Scientist: The target is the bacterial ribonuclease VapC: MILIDSDVLLDVALRQEPFFRESATFLLEAERSPEPACIAWHSVSNVYYVARRRDPDADARGFILSLLEWAAISPTSTESVRYAASLPMDDFEDALQVAAAEACGARHIVTRNLRDYERSPIRAIGPQEALGEAH

The starting design is a 91-residue minibinder: MEGYEVLARMTLEEFIEAIKNAFREHGIDPESEAGRAALSKVRLFLAVYEGEPVRIEMSAELRKKVKGAVPLRAMLKDGIVYVLWRPDDEQ

A model of the two together, with the target as the first chain:
């Protein structure tokens, strides 16, 4: 089980260079992988609104629906939010990602922003490292 | 384009609209969950593999419904989609 961070999803949704190709290749390979993947509930909101704000003509709902064909929403609860609030992390949105990873039993958080997770109890890896582990 | 015949050339948006029309003709709403998800995947595959022939990926259920109305292979290059065919695709 892995948790996919919002930043990886946004790279793809927004076609953001220089990261688009690496993040998109990771998502395509994750879909084909036998290892299950989760996305945090709040990542769905972030992806939708950021993508719509940058390109109102883009089908942000279509992108989200394509992810949900193979990735699940992490089963977070009230306890997940309390856990996130206890974490020694400066950015609360990132703490919520860690809590989502905990709730789905993820062994890794896949993110481009490894420094943001330096104090996370769940290991963060980049999309390129995650592709290497799929070998 | 080794071993491929080019059946058509169009812009990316013309190609997406052609797929939407194929969906409508075969009773699939392009604005449905399945339609939107499929169109998003088509855009993603073409963009990731720009300049290379790719197989247009769809769920087996969706592919059965559209039959041959959506091409099996295409390539995006410089804003143009090349609809491709070769004999091995007709199995």
């Amino acid at each position: 089980m892995i948790l996919i961070d919002s930043d990886v999803l946004l790279d793809v949704a927004l076609r953001q260079e220089p990261f688009f190709r690496e993040s998109a290749t990771f998502l395509l390979e994750a879909e084909r992988s036998p290892e299950p993947a989760c996305i945090a509930w709040h990542s769905v909101s972030n992806v939708y609104y950021v993508a719509r704000r940058r390109d109102p003509d883009a089908d942000a709902r279509g992108f989200i629906l394509s992810l949900l064909e193979w990735a699940a929403i992490s089963p977070t609860s009230t306890e997940s939010v309390r856990y996130a609030a206890s974490l020694p992390m400066d950015d609360f949105e990132d703490a919520l990602q860690v809590a989502a990873a905990e709730a789905c039993g993820a062994r890794h958080i896949v993110t481009r922003n490894l420094r943001d997770y330096e104090r996370s109890p769940i290991r963060a890896i980049g999309p390129q490292e995650a592709l290497g582990e799929a070998h | 384009m080794e071993g491929y015949e080019v059946l058509a050339r169009m812009t990316l948006e013309e190609f997406i609209e052609a797929i939407k029309n194929a969906f409508r003709e075969h009773g699939i709403d392009p604005e449905s969950e399945a339609g939107r998800a499929a169109l998003s995947k088509v855009r993603l595959f073409l963009a990731v593999y720009e300049g290379e022939p790719v197989r247009i990926e769809m769920s087996a259920e969706l592919r059965k419904k559209v039959k041959g109305a959506v091409p099996l292979r295409a390539m995006l290059k410089d804003g143009i989609v090349y609809v491709l065919w070769r004999p091995d695709d007709e199995q």

Where do they meet?

Colleague: All structures and binding effects here are computed, not measured. The binder's second helix lies across a mostly helical site. Its L44, F45, A47, V48 and Y49 cover a hydrophobic patch formed by target V12, F20 and L28. Its E33, R36, A37 and S40 meet a second area around target D59, G62, L65 and S66.

Scientist: Does the binder swap L44Y improve, impair or maintain binding?

Colleague: It likely impairs it. L44 sits against target V12, F20 and L28, and with tyrosine the binder has no reliable placement. A larger ring with a polar tip may fit this greasy patch poorly. The start remains our working design.

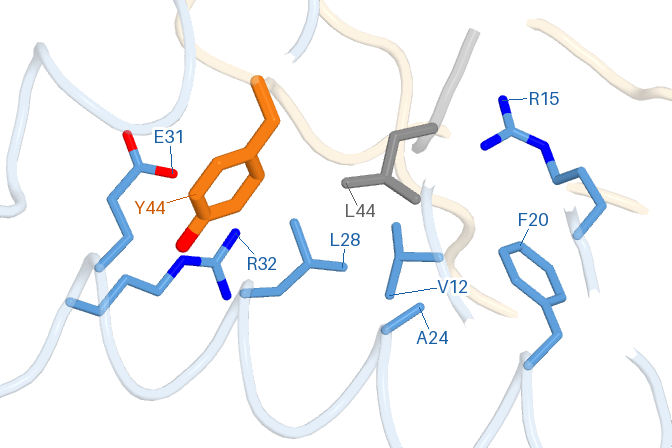
Binder swap L44Y overlaid on the earlier pose near target V12, F20 and L28, with the old side chain gray, the new one orange and target residues blue. In every panel, a dashed line is a polar contact in that particular model; the discussion ignores those that don't recur across predictions.

Scientist: Is binding impaired by R36D with S40Y?

Colleague: No, it's predicted to stay about the same, so neither swap is kept. Binder R36 forms a salt bridge with target D59 but lies near the positive R61, and aspartate pairs with R61 instead. Where serine touches only target G62, tyrosine also reaches D59, F63 and S66 and hydrogen-bonds to R15. The added contacts bring no net gain.

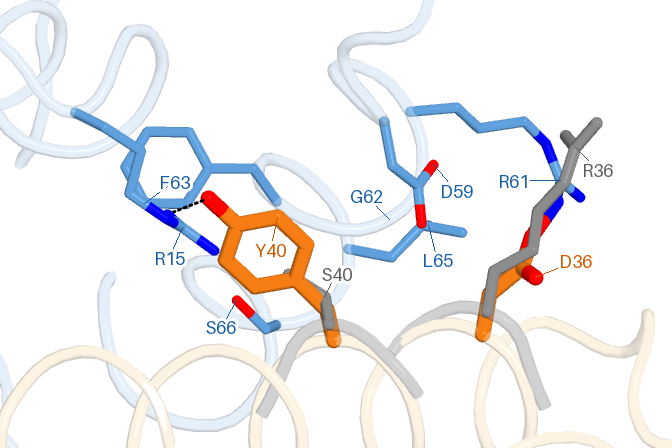
Binder swaps R36D and S40Y near target R15, D59, R61, G62 and F63.

Scientist: How would you classify A37Y with R43W?

Colleague: Affinity-reducing, by prediction. The binder's small A37 rests on target L65 and S66, while its R43 only grazes target R15. With two bulky aromatics, no convincing complex emerges. Crowding at 37 is plausible, but either swap could be responsible.

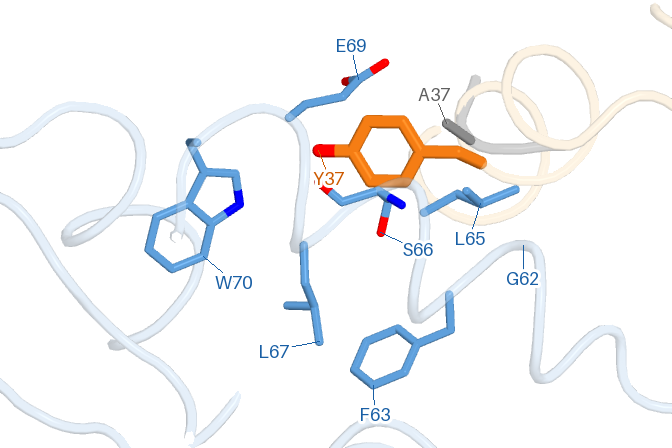
Binder swap A37Y overlaid on the earlier pose near target L65, S66 and E69.

Scientist: Does S40Y alone disrupt association with the target?

Colleague: No, predicted association improves, and this becomes the working design. Tyrosine keeps serine's contact with target G62 and adds F63. Glycine has no side chain, so it probably leaves room for a ring to lie against the target helix. The result also suggests that R36D cancels this benefit in the earlier pair.

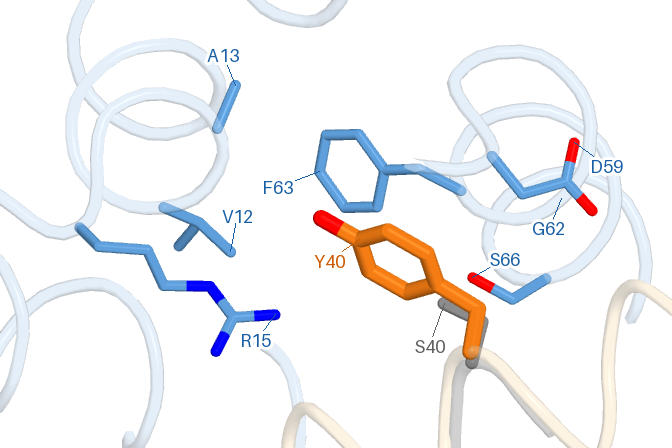
Binder swap S40Y near target G62 and F63.

Scientist: Verdict on L44F with V48L?

Colleague: Strongly detrimental in the prediction. Binder L44 touches target V12 and F20, and binder V48 touches target F20 and L28. Both replacements are still hydrophobic, yet the binder can't be placed with confidence. Size and shape probably matter on this patch too.

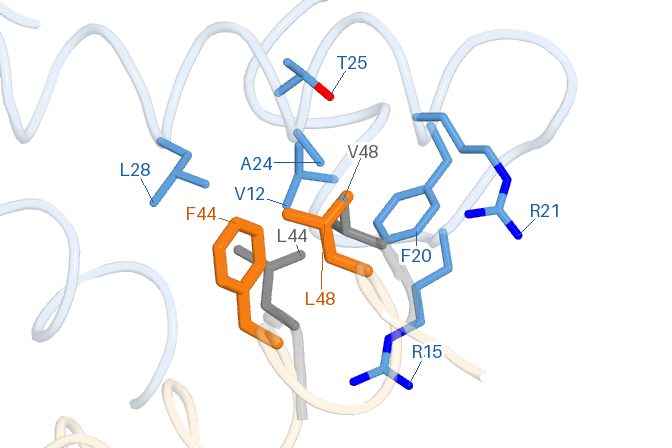
Binder swaps L44F and V48L near target V12, F20 and L28.

Scientist: Up, down or flat: binding after R36E with A37Q?

Colleague: Predicted to go far down, with no dependable pose. Glutamate replaces the arginine that pairs with target D59, putting like charges together. Glutamine needs more space than alanine against target L65 and S66. Either could contribute.

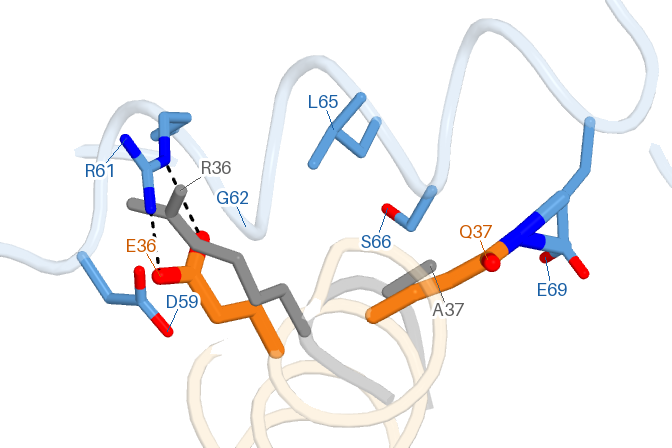
Binder swaps R36E and A37Q near target D59, R61, L65 and S66.

Scientist: What's your estimate for R36K with Y49I?

Colleague: It likely impairs binding severely. In the working design, R36 pairs with target D59 and leans on R61 and L65, while binder Y49 just brushes target L28. The variant has no clear docking position. Since lysine keeps the charge and Y49 contributes little contact, the contacts don't explain so large a drop.

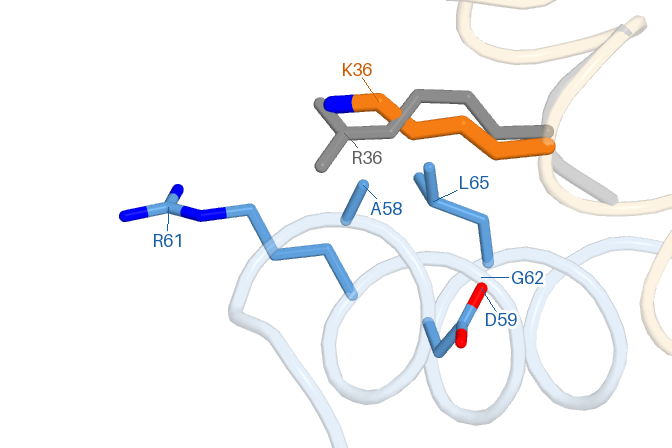
Binder swap R36K near target D59, R61 and L65.

Scientist: Is binding impaired by E33P with F45S?

Colleague: No, it's predicted to be enhanced, and both swaps join the working design. Proline touches target L65 as glutamate does, serine gives up most of phenylalanine's contact with target L28, and binder A37 gains contact with target E69. Proline may steady the early part of the helix, or removing the ring may let the helix settle differently. This trial can't separate the two.

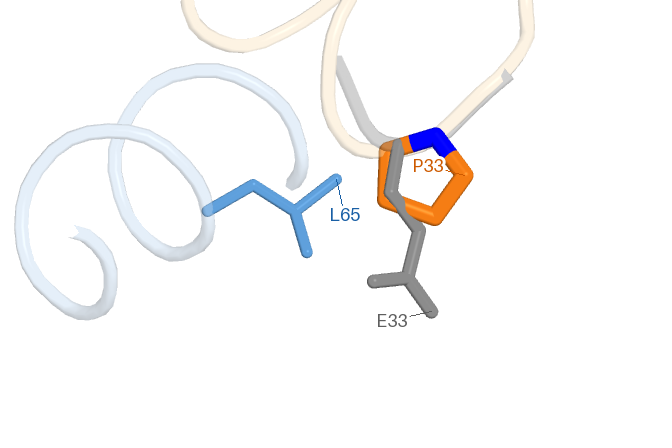
Binder swap E33P beside target L65.

Scientist: Classify A37Q with L44V: enhancing, reducing or neutral?

Colleague: Expected to reduce affinity sharply, and the pose becomes uncertain. Glutamine may crowd target L65, S66 and E69, where alanine fits. Valine, shorter than leucine and less suited to a helix, may fail to reach across target V12, F20 and L28.

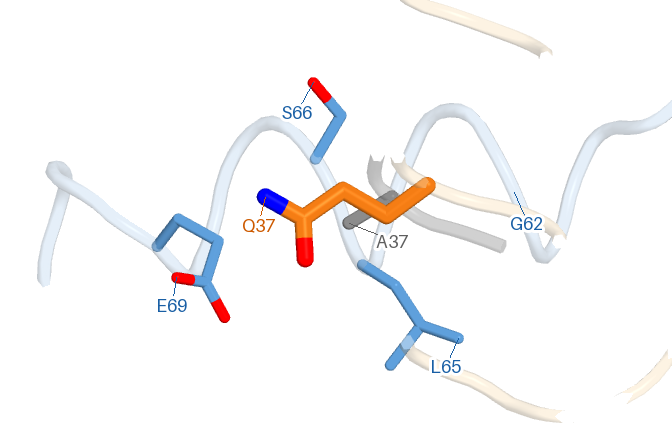
Binder swap A37Q near target L65, S66 and E69.

Scientist: Does R36E with V48A disrupt association?

Colleague: No, predicted association is about the same, and the working design stands. Glutamate keeps contact with target R61 and L65 but turns the D59 salt bridge into a like-charge encounter. Valine touches target F20, A24 and L28 and has a backbone hydrogen bond with R21, whereas alanine retains only A24. The contacts don't explain why those losses are tolerated, but the salt bridge appears dispensable in this combination.

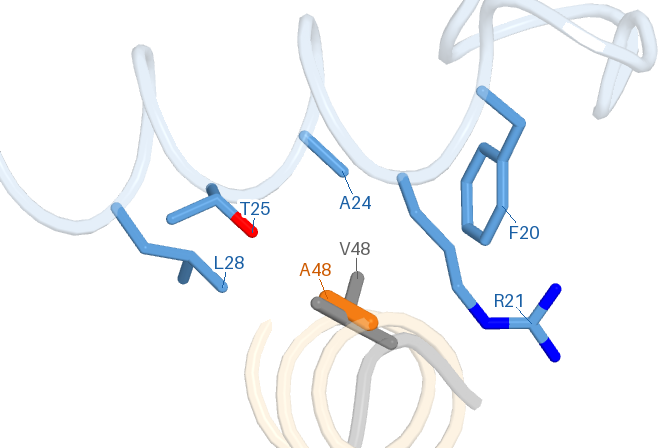
Binder swap V48A near target F20, R21, A24 and L28.

Scientist: Verdict on Y40F with E61P?

Colleague: Detrimental, as computed. Phenylalanine meets target G62 and F63 just as tyrosine does. Binder position 61, in the third helix, has no lasting target contact before or after, and binder R36 loses its contact with target R61. The cost could come from the missing hydroxyl or from proline straining that helix.

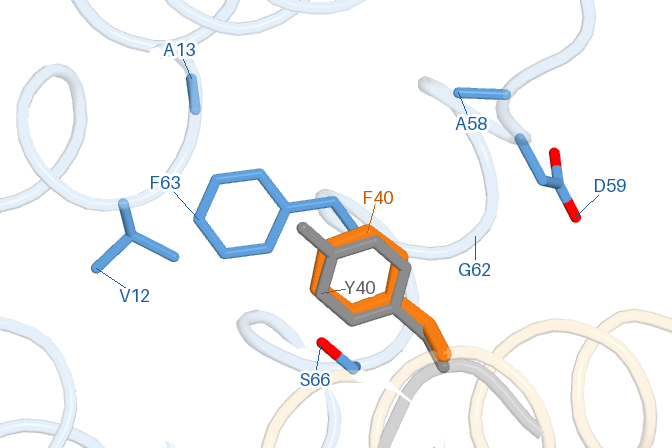
Binder swap Y40F near target G62 and F63.

Scientist: Up, down or flat after V48Q?

Colleague: Predicted binding goes far down. Glutamine hydrogen-bonds to target T25 and the backbone of R21 and still touches A24 and L28, but it loses valine's contact with F20. Binder R36 also comes near the like charge of target R61. The hydrogen bonds may not repay the cost of taking an amide out of water.

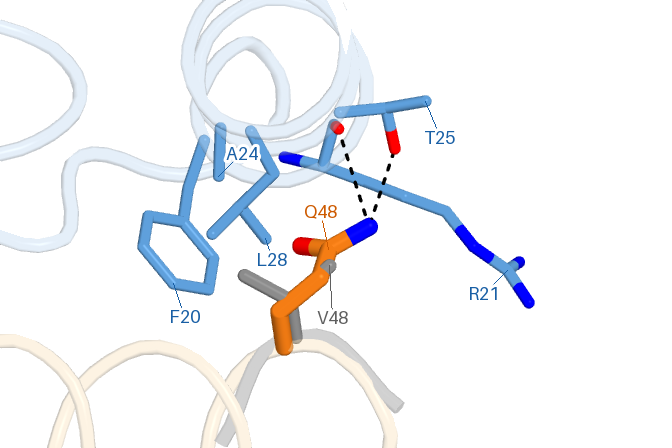
Binder swap V48Q near target F20, R21, A24, T25 and L28.

Scientist: Would Y40F alone improve, impair or maintain binding?

Colleague: It likely impairs it. Both rings lie on target G62 and F63, so the contacts offer no explanation. The swap does isolate the hydroxyl, which may suit the polar surroundings, and it shows that E61P isn't needed to account for the earlier loss.

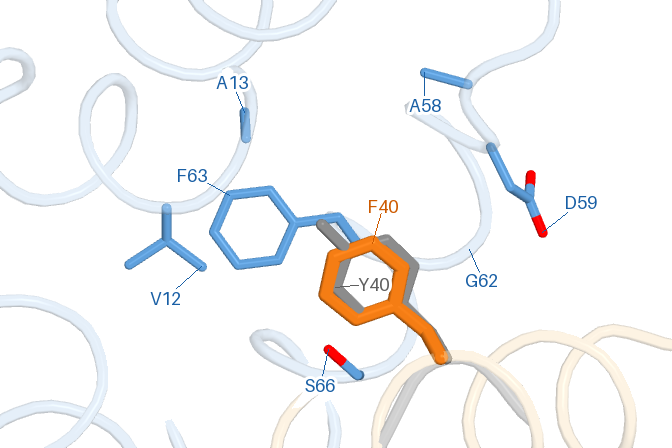
Binder swap Y40F near target D59, G62, F63 and S66.

Scientist: Is binding impaired by S45D?

Colleague: Yes, heavily, according to the prediction. Serine only skims target L28, and with aspartate there is no trustworthy pose. A charge beside that leucine is probably costly, so even a position with little contact can be selective.

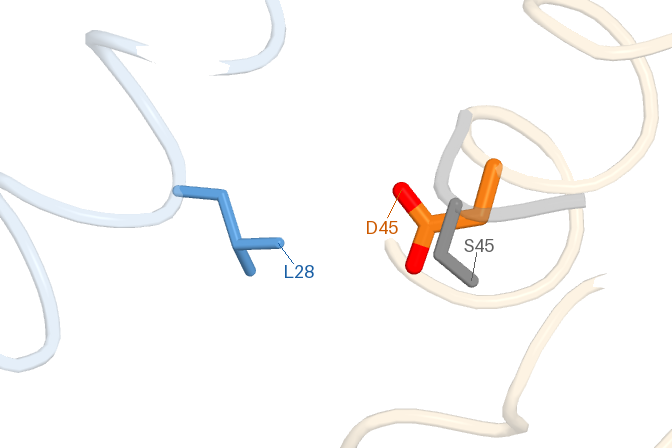
Binder swap S45D beside target L28.

Scientist: How does V48W classify?

Colleague: As strongly reducing predicted affinity. Valine nestles among target F20, A24 and L28, while the tryptophan variant finds no settled position. Its double ring is probably too large for the space between the helices.

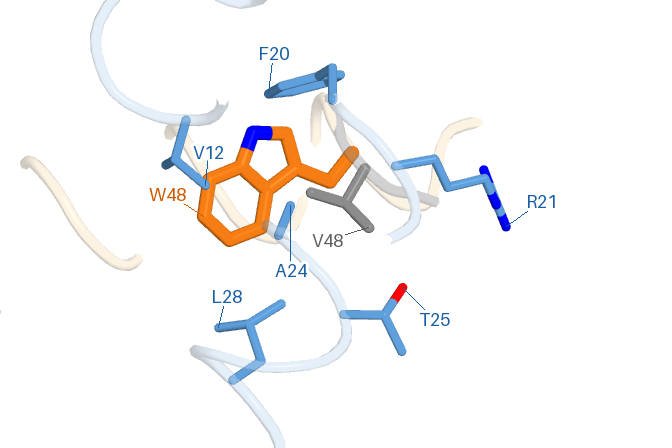
Binder swap V48W near target F20, A24 and L28.

Scientist: Does R36N with Y40D disrupt association?

Colleague: Yes, modelled association is badly disrupted, and the binder's placement is unclear. Asparagine lacks the charge that pairs with target D59. Aspartate removes the ring from target G62 and F63 and may itself repel D59. Their separate shares are unknown.

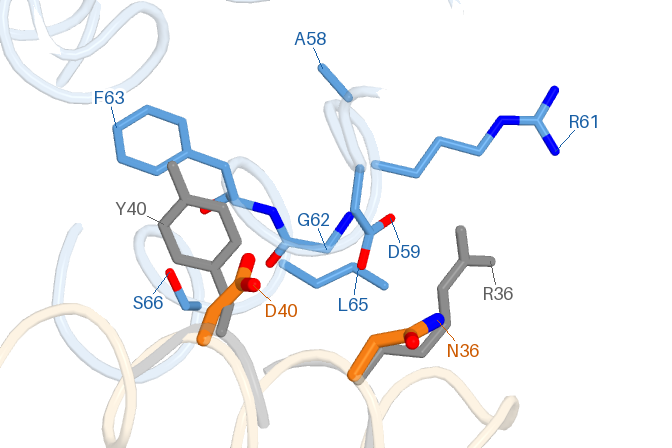
Binder swaps R36N and Y40D near target D59, G62 and F63.

Scientist: Verdict on Y40R?

Colleague: Predicted to be very detrimental, with no reliable complex. Tyrosine offers target G62 and F63 a rigid, flat surface, which a flexible, charged arginine probably can't replace. Being large doesn't seem to be enough here.

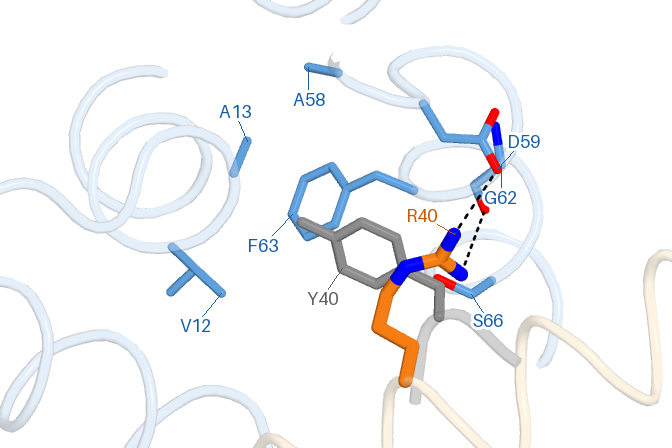
Binder swap Y40R near target D59, G62 and F63.

Scientist: Up, down or flat after A47E with V48A?

Colleague: Predicted binding goes up, and both swaps enter the working design. Binder A47 hardly reaches the target, whereas glutamate forms a salt bridge with target R15 and rests on F20. Alanine at 48 again keeps only target A24. Binder Y40 gains a hydrogen bond to target R15 and contact with S66. Binder K41 shifts from target S66 and E69 to E31, and binder R36 leaves target R61. The new salt bridge is a plausible cause of the gain, but neither swap is tested alone.

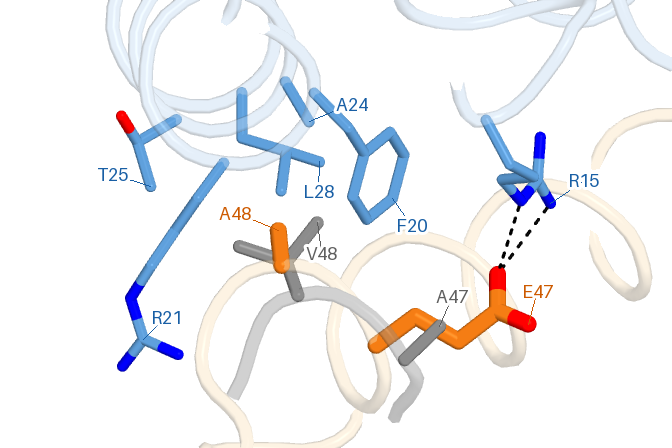
Binder swaps A47E and V48A near target R15, F20 and A24.

Scientist: What's your estimate for P33I with A37L?

Colleague: It likely impairs binding greatly, so neither swap is kept. Isoleucine loses most of proline's contact with target L65, while leucine touches target L65, S66 and E69 as alanine does. Binder R36 loses target L65, and binder Y40 loses both target G62 and its hydrogen bond to R15. The larger side chains may wedge this end of the helix away.

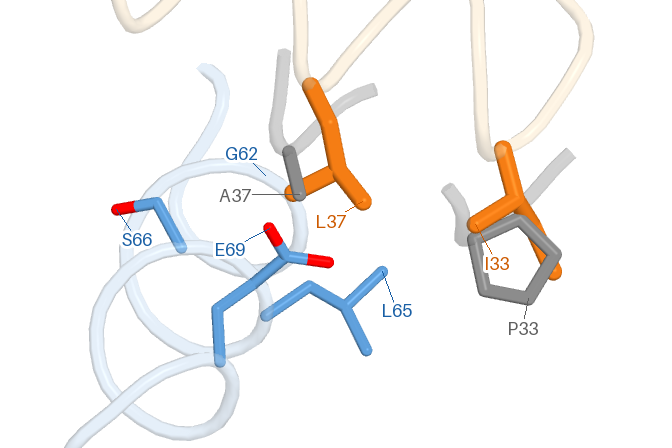
Binder swaps P33I and A37L near target G62, L65, S66 and E69.

Scientist: Which design ranks best overall?

Colleague: The one carrying E33P, S40Y, F45S, A47E and V48A. It is predicted to bind far better than the start, with a confidently modelled interface. Its sequence is: MEGYEVLARMTLEEFIEAIKNAFREHGIDPESPAGRAALYKVRLSLEAYEGEPVRIEMSAELRKKVKGAVPLRAMLKDGIVYVLWRPDDEQ

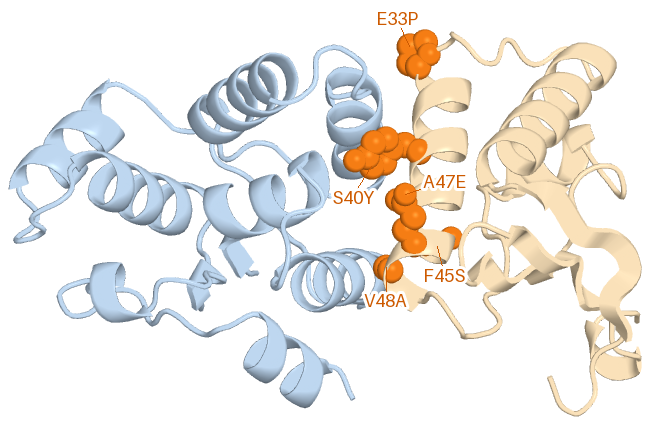
The final complex, with the target pale blue, the binder pale orange and side chains that differ from the start as orange spheres.

Scientist: So what does this target want from a binder?

Colleague: The predictions favor a closely fitting helix with tyrosine at 40, over target G62 and F63, and leucine at 44, against target V12, F20 and L28. They favor small residues around those two: alanine at 37 against target L65 and S66, and alanine or valine at 48 facing target A24. Proline at 33 and serine at 45 are favored as a pair.

Complementary charges surround this core. In the best model, binder E47 pairs with target R15, and likewise R36 with D59, K41 with E31, and the loop residues E52 and E57 with R21 and R32. No trial isolates any of these salt bridges.

The predictions argue against phenylalanine or arginine at 40, tyrosine at 44, aspartate at 45, and glutamine or tryptophan at 48. Every variant with a larger residue at 37 or another replacement at 44 also fares worse, though each carries a second swap.